The target is a secretion system C-terminal sorting domain-containing protein from Ignavibacteria, and the chain modelled here may be only one domain of it. Domains of this family typically serve as the tag that directs a protein to the secretion machinery.

Target sequence: MTFPEDPLVDVKDDISSEYDYFLFQNYPNPFNPITTIKYSIKHSGFVSLKVFDILGREIASLVSDVQPEGNHSYIFDGQNLTSGVYFISLTVEGIVISSKMIVAK

The site combined a strand surface with a neighbouring loop. The strands supplied Ser48, Lys50, Phe52, Val85, Phe87, Ser89, Val96 and Lys100, and the loop ran from Asp53 through Ile54, Leu55, Gly56 and Arg57 to Glu58. It therefore offered greasy patches edged with charge of both signs. The binder was an antibody Fv with a heavy chain (HC) and a light chain (LC), each numbered sequentially from its first residue.

Starting binder: VH: EVQLVESGGGVVQPGRSLRLSCAASEFISNFYVMHWVRQAPGKGLEWVALIALDNDEKYYADSVKGRFTISRDNSKNTLYLQMNSLRAEDTAVYYCARDHRYSSDYNKDEEVWGQGTTVTVSS VL: EIVMTQSPAFMSATPGDKVNISCKASQDISKYLNWYQQKPGEAAIFIIQEATKLVPGISPRFSGSGYGTDFTLTINNIESEDAAYYFCLQDDTVPLTFGGGTKVEIK

All structures and binding effects described here were computed, and none has been tested by experiment. In the starting model, HC Glu57 in CDR-H2 lay against target Val85 and Phe87 and formed a salt bridge with Lys100. HC Ala52 and Leu53 covered Phe87, while HC Tyr59 sat on Ile54. In CDR-H3, HC Tyr102 touched Phe52, Gly56 and Phe87, and its side chain hydrogen-bonded to the backbone of Ile54. LC Asp91 paired with target Arg57, which LC Tyr32 also contacted. Each step below was made on the incumbent, the best design up to that point.

The first step was HC p.His100Thr/p.Ser104Arg/p.Tyr106Glu, all in CDR-H3. It was predicted to be tolerated, with no real change in affinity, so the incumbent stayed. His100 had rested on Gly56 and Tyr106 on Arg57; neither new side chain kept a steady contact. Arg104 only grazed Lys50, as Ser104 had. The pose shifted and HC Ala52 gained Ile54, which may have offset part of the loss.

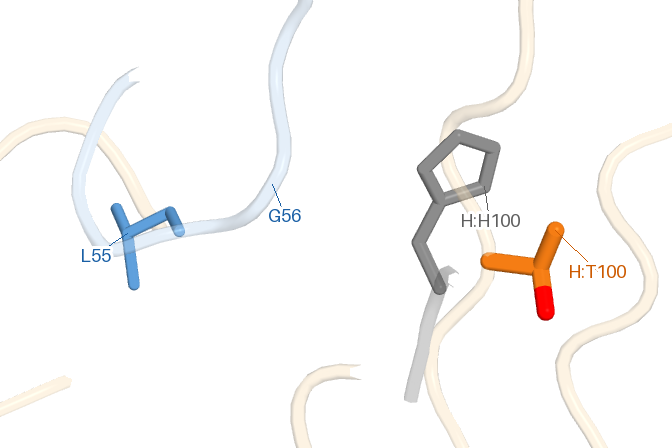
Close-up of HC p.His100Thr, with the old side chain in gray, the new one in orange, and target Leu55 and Gly56 in blue. Here and below, any dashes link polar atoms that lie close in one sampled model; the description keeps to bonds found in a majority of the models.

The next step combined HC p.Asn30Ile/p.Glu57Trp/p.Tyr102Met with LC p.Tyr32Gln. A large loss in affinity was predicted, and the replacements were dropped. The model did not settle on a trustworthy pose, so no new contacts can be read. Trp57 has no charge to offer Lys100, a plausible contributor, but four changes came together and none can be singled out.

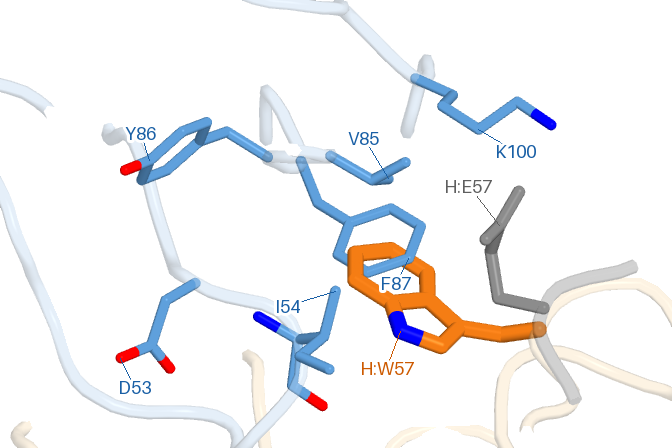
Close-up of HC p.Glu57Trp laid onto the earlier design's pose, with target Asp53, Ile54, Val85, Tyr86, Phe87 and Lys100.

HC p.Ser29Arg/p.Leu50Phe/p.Leu53Thr/p.Ser104Pro followed, and was expected to reduce affinity. The incumbent held. Phe50 gained a firm contact with Leu55, and Thr53 still touched Phe87, though with a smaller, more polar side chain than leucine. In the shifted pose, HC Val33 lost Leu55 and Tyr102 lost its hydrogen bond to Ile54. New polar contacts to Leu55 and Arg57 evidently did not compensate.

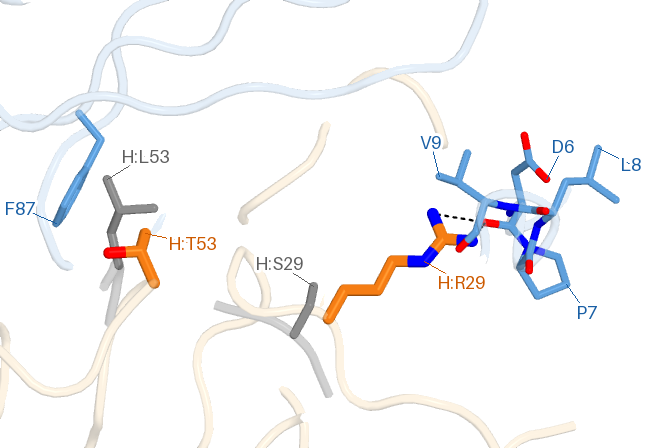
Close-up of HC p.Ser29Arg and p.Leu53Thr, the old binder laid onto the new pose, with target Asp6, Pro7, Leu8, Val9 and Phe87.

The step after that joined HC p.Asn55Glu/p.Tyr59Arg, both in CDR-H2, to LC p.Ser30Arg in CDR-L1. It was predicted to improve binding, and all three replacements were carried forward. Arg59 kept the contact with Ile54 that Tyr59 had made, and Glu55 touched nothing steadily. LC Arg30 came near Arg57, a like charge that does not explain a gain. The likelier source is the shifted pose, in which HC Leu53 reached Phe52 and both Ala52 and Glu57 reached Ile54, adding nonpolar contact.

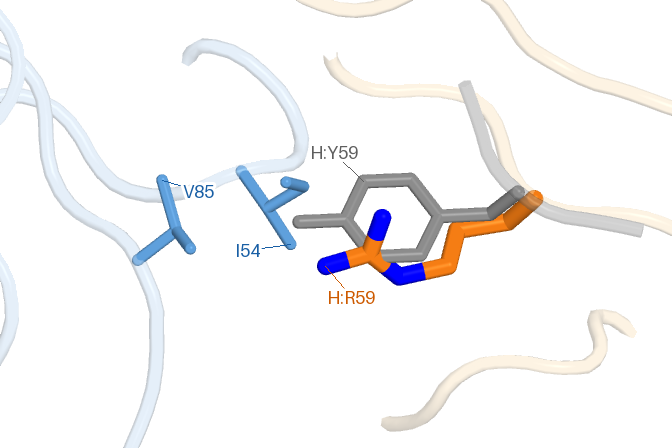
Close-up of HC p.Tyr59Arg, with target Ile54 and Val85.

On this new incumbent came HC p.Asn30Gly/p.Asp99Gly/p.His100Arg. The predicted effect was close to nil, and the incumbent was kept. None of the three positions had held a steady target contact, and none gained one; Asp99 had merely brushed Leu55. That fits a neutral result.

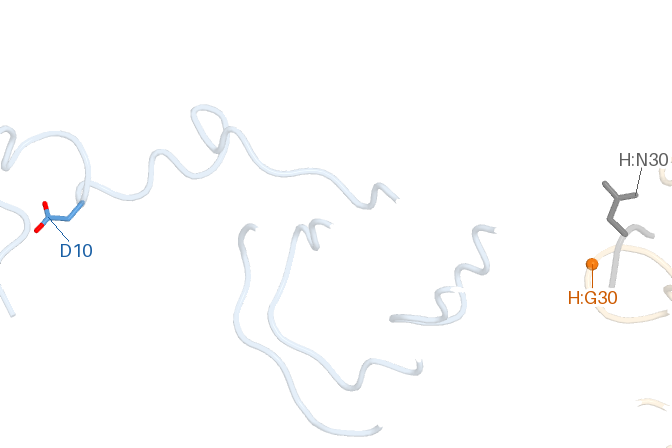
Close-up of HC p.Asn30Gly, with target Asp10.

HC p.Asn30Gly/p.Tyr32Gln/p.His100Arg repeated two of those replacements and exchanged p.Asp99Gly for a change at Tyr32 in CDR-H1. This version was predicted to impair binding and was not kept. Tyr32 had no steady target contact, so its loss is not explained by the interface directly. HC Ser104 lost a hydrogen bond to Lys50, while Tyr102 gained Phe52 and Gly56. The comparison points towards Tyr32Gln as harmful, without excluding help from Gly99 in the earlier set.

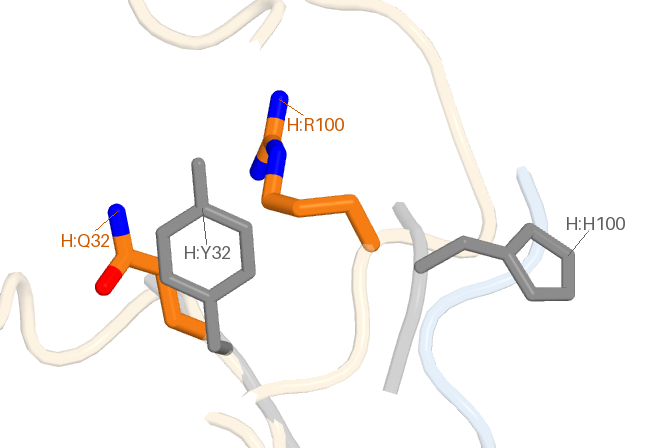
Close-up of HC p.His100Arg and p.Tyr32Gln, where no target residue is close enough to be drawn.

Next, HC p.Phe27Thr/p.Glu57Ala/p.Arg59Ile was tested with LC p.Tyr32Ile. The prediction was severely damaging, and the incumbent stood. Again no reliable pose emerged. Ala57 cannot form the salt bridge to Lys100 and is too small to cover much of Val85 and Phe87, which may have contributed alongside the other three changes.

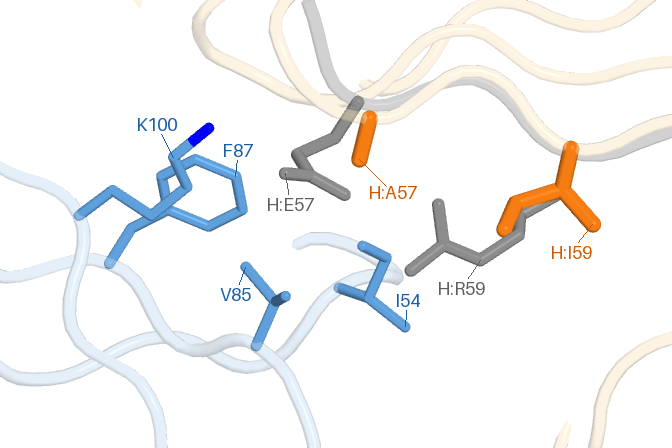
Close-up of HC p.Glu57Ala and p.Arg59Ile laid onto the earlier design's pose, with target Ile54, Val85, Phe87 and Lys100.

HC p.Asp99Gly/p.His100Arg/p.Tyr102Thr/p.Tyr106Asp then reworked CDR-H3. A gain in affinity was predicted, and all four replacements joined the incumbent. Tyr102 had by now only grazed Phe52, Gly56 and Glu58; Thr102 sat on Arg57 and formed a backbone-to-backbone hydrogen bond with Glu58. Arg100 skimmed Leu55 and Gly56, and Asp106 made no steady contact. Since Gly99 and Arg100 had been neutral alongside Gly30, the smaller Thr102 is a reasonable candidate for the benefit, though Asp106 arrived with it.

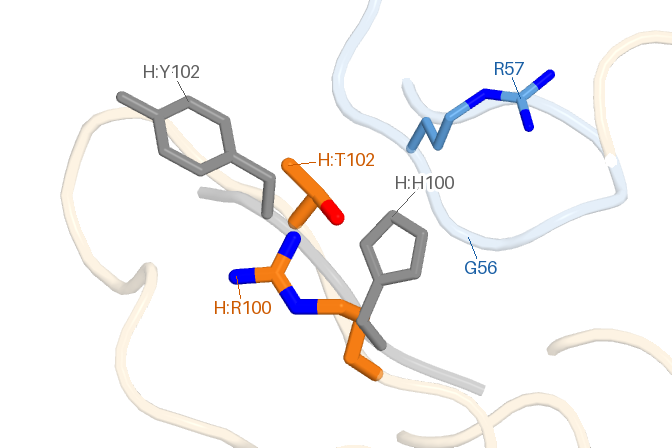
Close-up of HC p.Tyr102Thr and p.His100Arg, with target Gly56 and Arg57.

HC p.Ile28Leu/p.Glu55Asn/p.Arg59Tyr/p.Gly99Asp put three earlier residues back and added one new change. It was predicted to reduce affinity sharply, and was rejected. Tyr59 still covered Ile54, so that contact alone does not account for the drop. The pose moved, costing HC Leu53 its hold on Phe52 and HC Asp54 both Phe87 and a salt bridge with Lys100. Losing that charge pairing probably hurt more than new LC contacts to Leu55 and Ile54 helped.

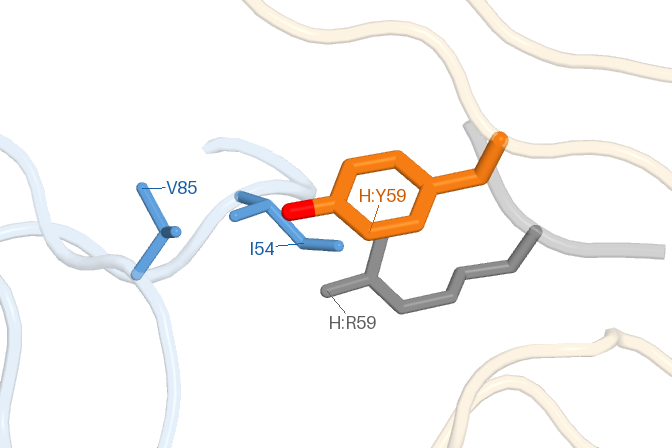
Close-up of HC p.Arg59Tyr, with target Ile54 and Val85.

The following step paired HC p.Leu50Phe/p.Ser104Arg with LC p.Tyr32Leu. Predicted affinity fell, and the incumbent remained. Phe50 gained firm contacts with Ile54 and Leu55, and Leu32 stayed on Arg57. Ser104, however, had hydrogen-bonded to Lys50 and Glu58, and Arg104 only grazed Lys50, where two positive charges would be expected to repel. HC Leu53 and Arg59 also lost Phe52 and Ile54.

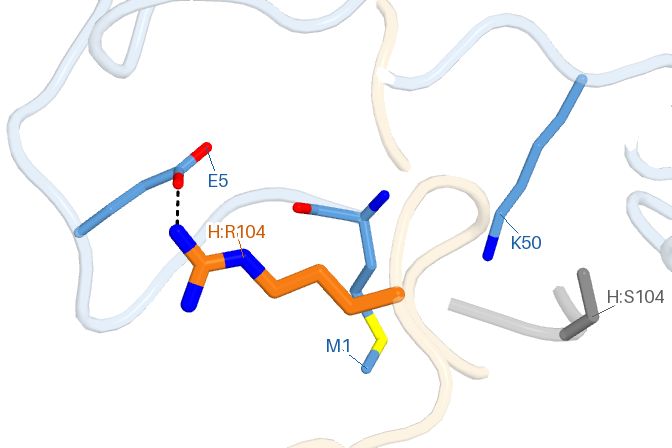
Close-up of HC p.Ser104Arg, the old binder laid onto the new pose, with target Met1, Glu5 and Lys50.

HC p.Arg59Lys was combined with LC p.Asp91Ser/p.Asp92Leu. The predicted loss was large, and nothing was carried forward. Lys59 remained on Ile54, and Ser91 kept its backbone hydrogen bond to Arg57. What disappeared was negative charge from two LC positions near that arginine, a likely but unisolated cost. LC Val94 also let go of Leu55.

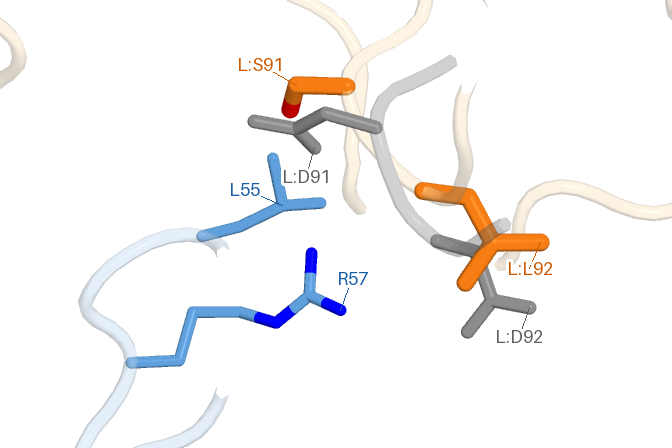
Close-up of LC p.Asp91Ser and p.Asp92Leu, with target Leu55 and Arg57.

With HC p.Arg101Leu/p.Asp105Trp and LC p.Val94Ala, binding was predicted to be impaired, leaving the incumbent in place. Arg101 had covered Phe52 and hydrogen-bonded to Ser89; Leu101 just skimmed Phe52. Asp105 had formed a salt bridge with Lys50 and a hydrogen bond to Ser48, whereas Trp105 moved to Thr91. Ala94 lost Leu55. Uncharged side chains could not replace the lost ionic contact.

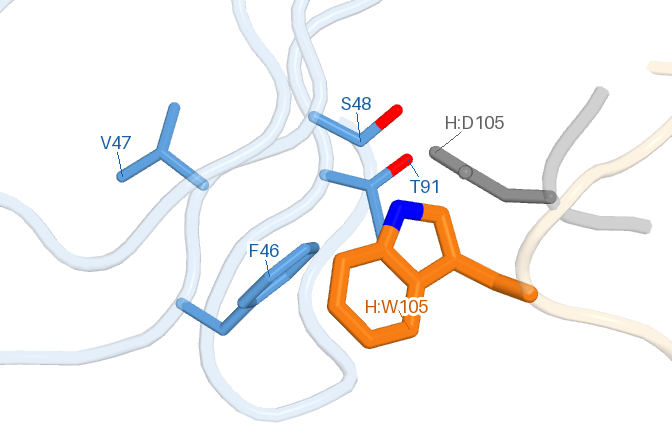
Close-up of HC p.Asp105Trp, the old binder laid onto the new pose, with target Phe46, Val47, Ser48 and Thr91.

HC p.Leu50Tyr/p.Ser103Thr with LC p.Asp91Ser was expected to reduce affinity severely, so it was set aside. In the incumbent, Ser103 hydrogen-bonded to Lys50 and Glu58 and touched Phe52. The variant had no dependable pose, so the contacts cannot show which replacement mattered.

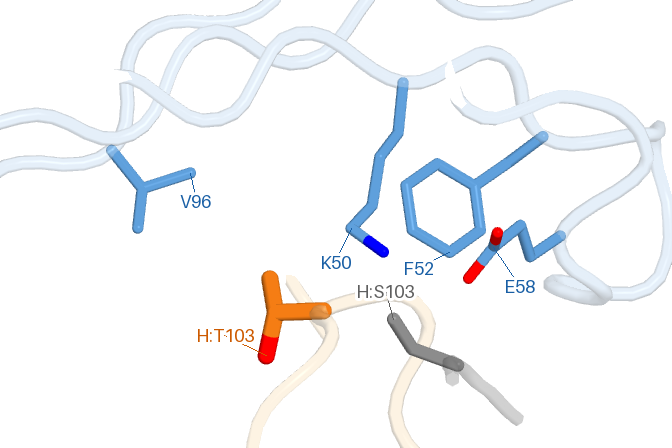
Close-up of HC p.Ser103Thr laid onto the earlier design's pose, with target Lys50, Phe52, Glu58 and Val96.

HC p.His35Val/p.Leu53Phe/p.Ser104Tyr was also predicted to be strongly damaging, and the incumbent persisted. Phe53 kept Phe87 but traded Phe52 for Ser98. Tyr104 moved onto Thr91 and retained a backbone hydrogen bond to Lys50, but lost those to Glu58. The larger side chains may have been hard to fit, as the pose shifted and HC Glu57 and Arg101 lost Phe87 and Phe52.

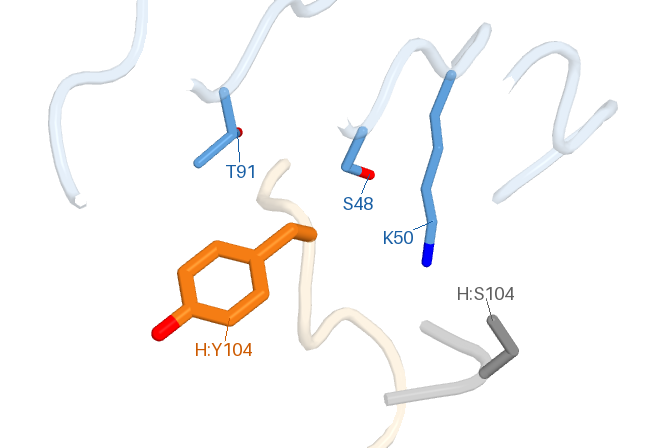
Close-up of HC p.Ser104Tyr, the old binder laid onto the new pose, with target Ser48, Lys50 and Thr91.

HC p.Leu50Phe/p.Glu57Ala/p.Arg101Leu/p.Asp105Glu carried a large predicted loss and was discarded. Its pose was unreliable too. Ala57 removed the charge facing Lys100, and Leu101 the one beside Ser89, while Glu105 kept its charge on a longer side chain. The first of these is a plausible cause, not a proven one.

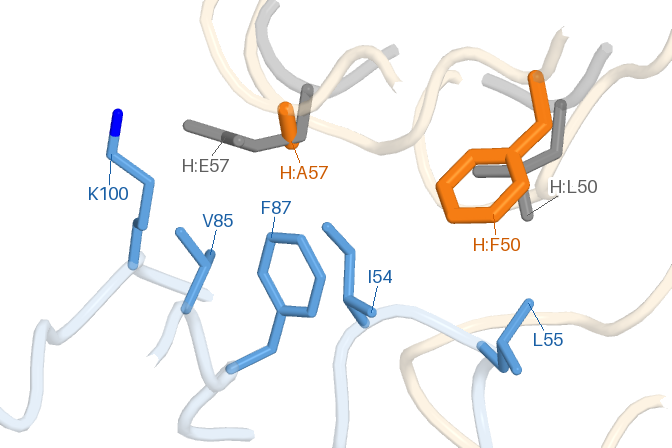
Close-up of HC p.Glu57Ala and p.Leu50Phe, with target Ile54, Leu55, Val85, Phe87 and Lys100.

Finally, HC p.Val33Tyr/p.Glu57Asn/p.Arg59Tyr/p.Ser104Asp was predicted to be heavily damaging, and the incumbent was unchanged. Tyr33 stayed on Leu55 and Tyr59 on Ile54. Asn57 kept only Val85, losing Phe87 and the salt bridge to Lys100, although HC Asp56 picked up a salt bridge there. Asp104 sat near Glu58, an unfavourable like-charge pairing in place of hydrogen bonds.

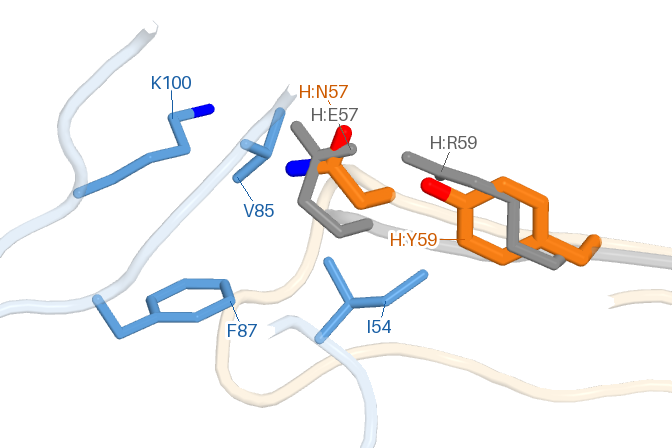
Close-up of HC p.Glu57Asn and p.Arg59Tyr, with target Ile54, Val85, Phe87 and Lys100.

The best design was therefore the one reached with the CDR-H3 rework. It carried HC p.Asn55Glu/p.Tyr59Arg/p.Asp99Gly/p.His100Arg/p.Tyr102Thr/p.Tyr106Asp and LC p.Ser30Arg, and was predicted to bind far better than the start, through an interface modelled with moderate confidence.

Final binder: VH: EVQLVESGGGVVQPGRSLRLSCAASEFISNFYVMHWVRQAPGKGLEWVALIALDEDEKRYADSVKGRFTISRDNSKNTLYLQMNSLRAEDTAVYYCARGRRTSSDDNKDEEVWGQGTTVTVSS VL: EIVMTQSPAFMSATPGDKVNISCKASQDIRKYLNWYQQKPGEAAIFIIQEATKLVPGISPRFSGSGYGTDFTLTINNIESEDAAYYFCLQDDTVPLTFGGGTKVEIK

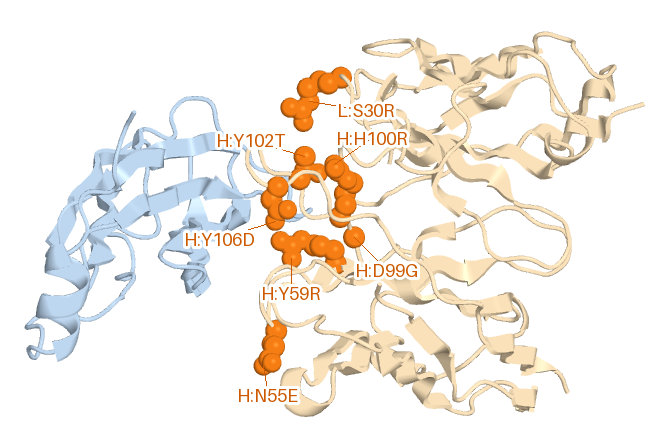
The whole final complex, with the target in pale blue, the binder in pale orange, and the side chains that differ from the start as orange spheres.

For this target, the predictions favored an acidic residue at HC 57, where Glu57 met Lys100 beside Val85 and Phe87; tryptophan, alanine and asparagine there all appeared in strongly losing sets. HC Asp105 played a similar part opposite Lys50. Leucine at HC 53 suited Phe52 and Phe87 better than threonine or phenylalanine seemed to, and arginine at HC 101 served Phe52 and Ser89. At HC 59, arginine belonged to the winning sets, while tyrosine, lysine and isoleucine came with large losses, for reasons the Ile54 contact does not reveal.

Around the loop, small polar residues at HC 102 to 104 matched Lys50, Arg57 and Glu58. Arginine, aspartate and tyrosine at HC 104 all fared worse in the final CDR-H3 setting, though arginine had been tolerated in the starting one. On the light chain, Tyr32 and Asp91 near Arg57 were best left alone, since every set that altered them lost. Enlarging HC Leu50 to phenylalanine or tyrosine never accompanied a gain, even when it added contacts. Because nearly all replacements were tested in groups, these preferences are best treated as leads for single-change tests, not settled rules.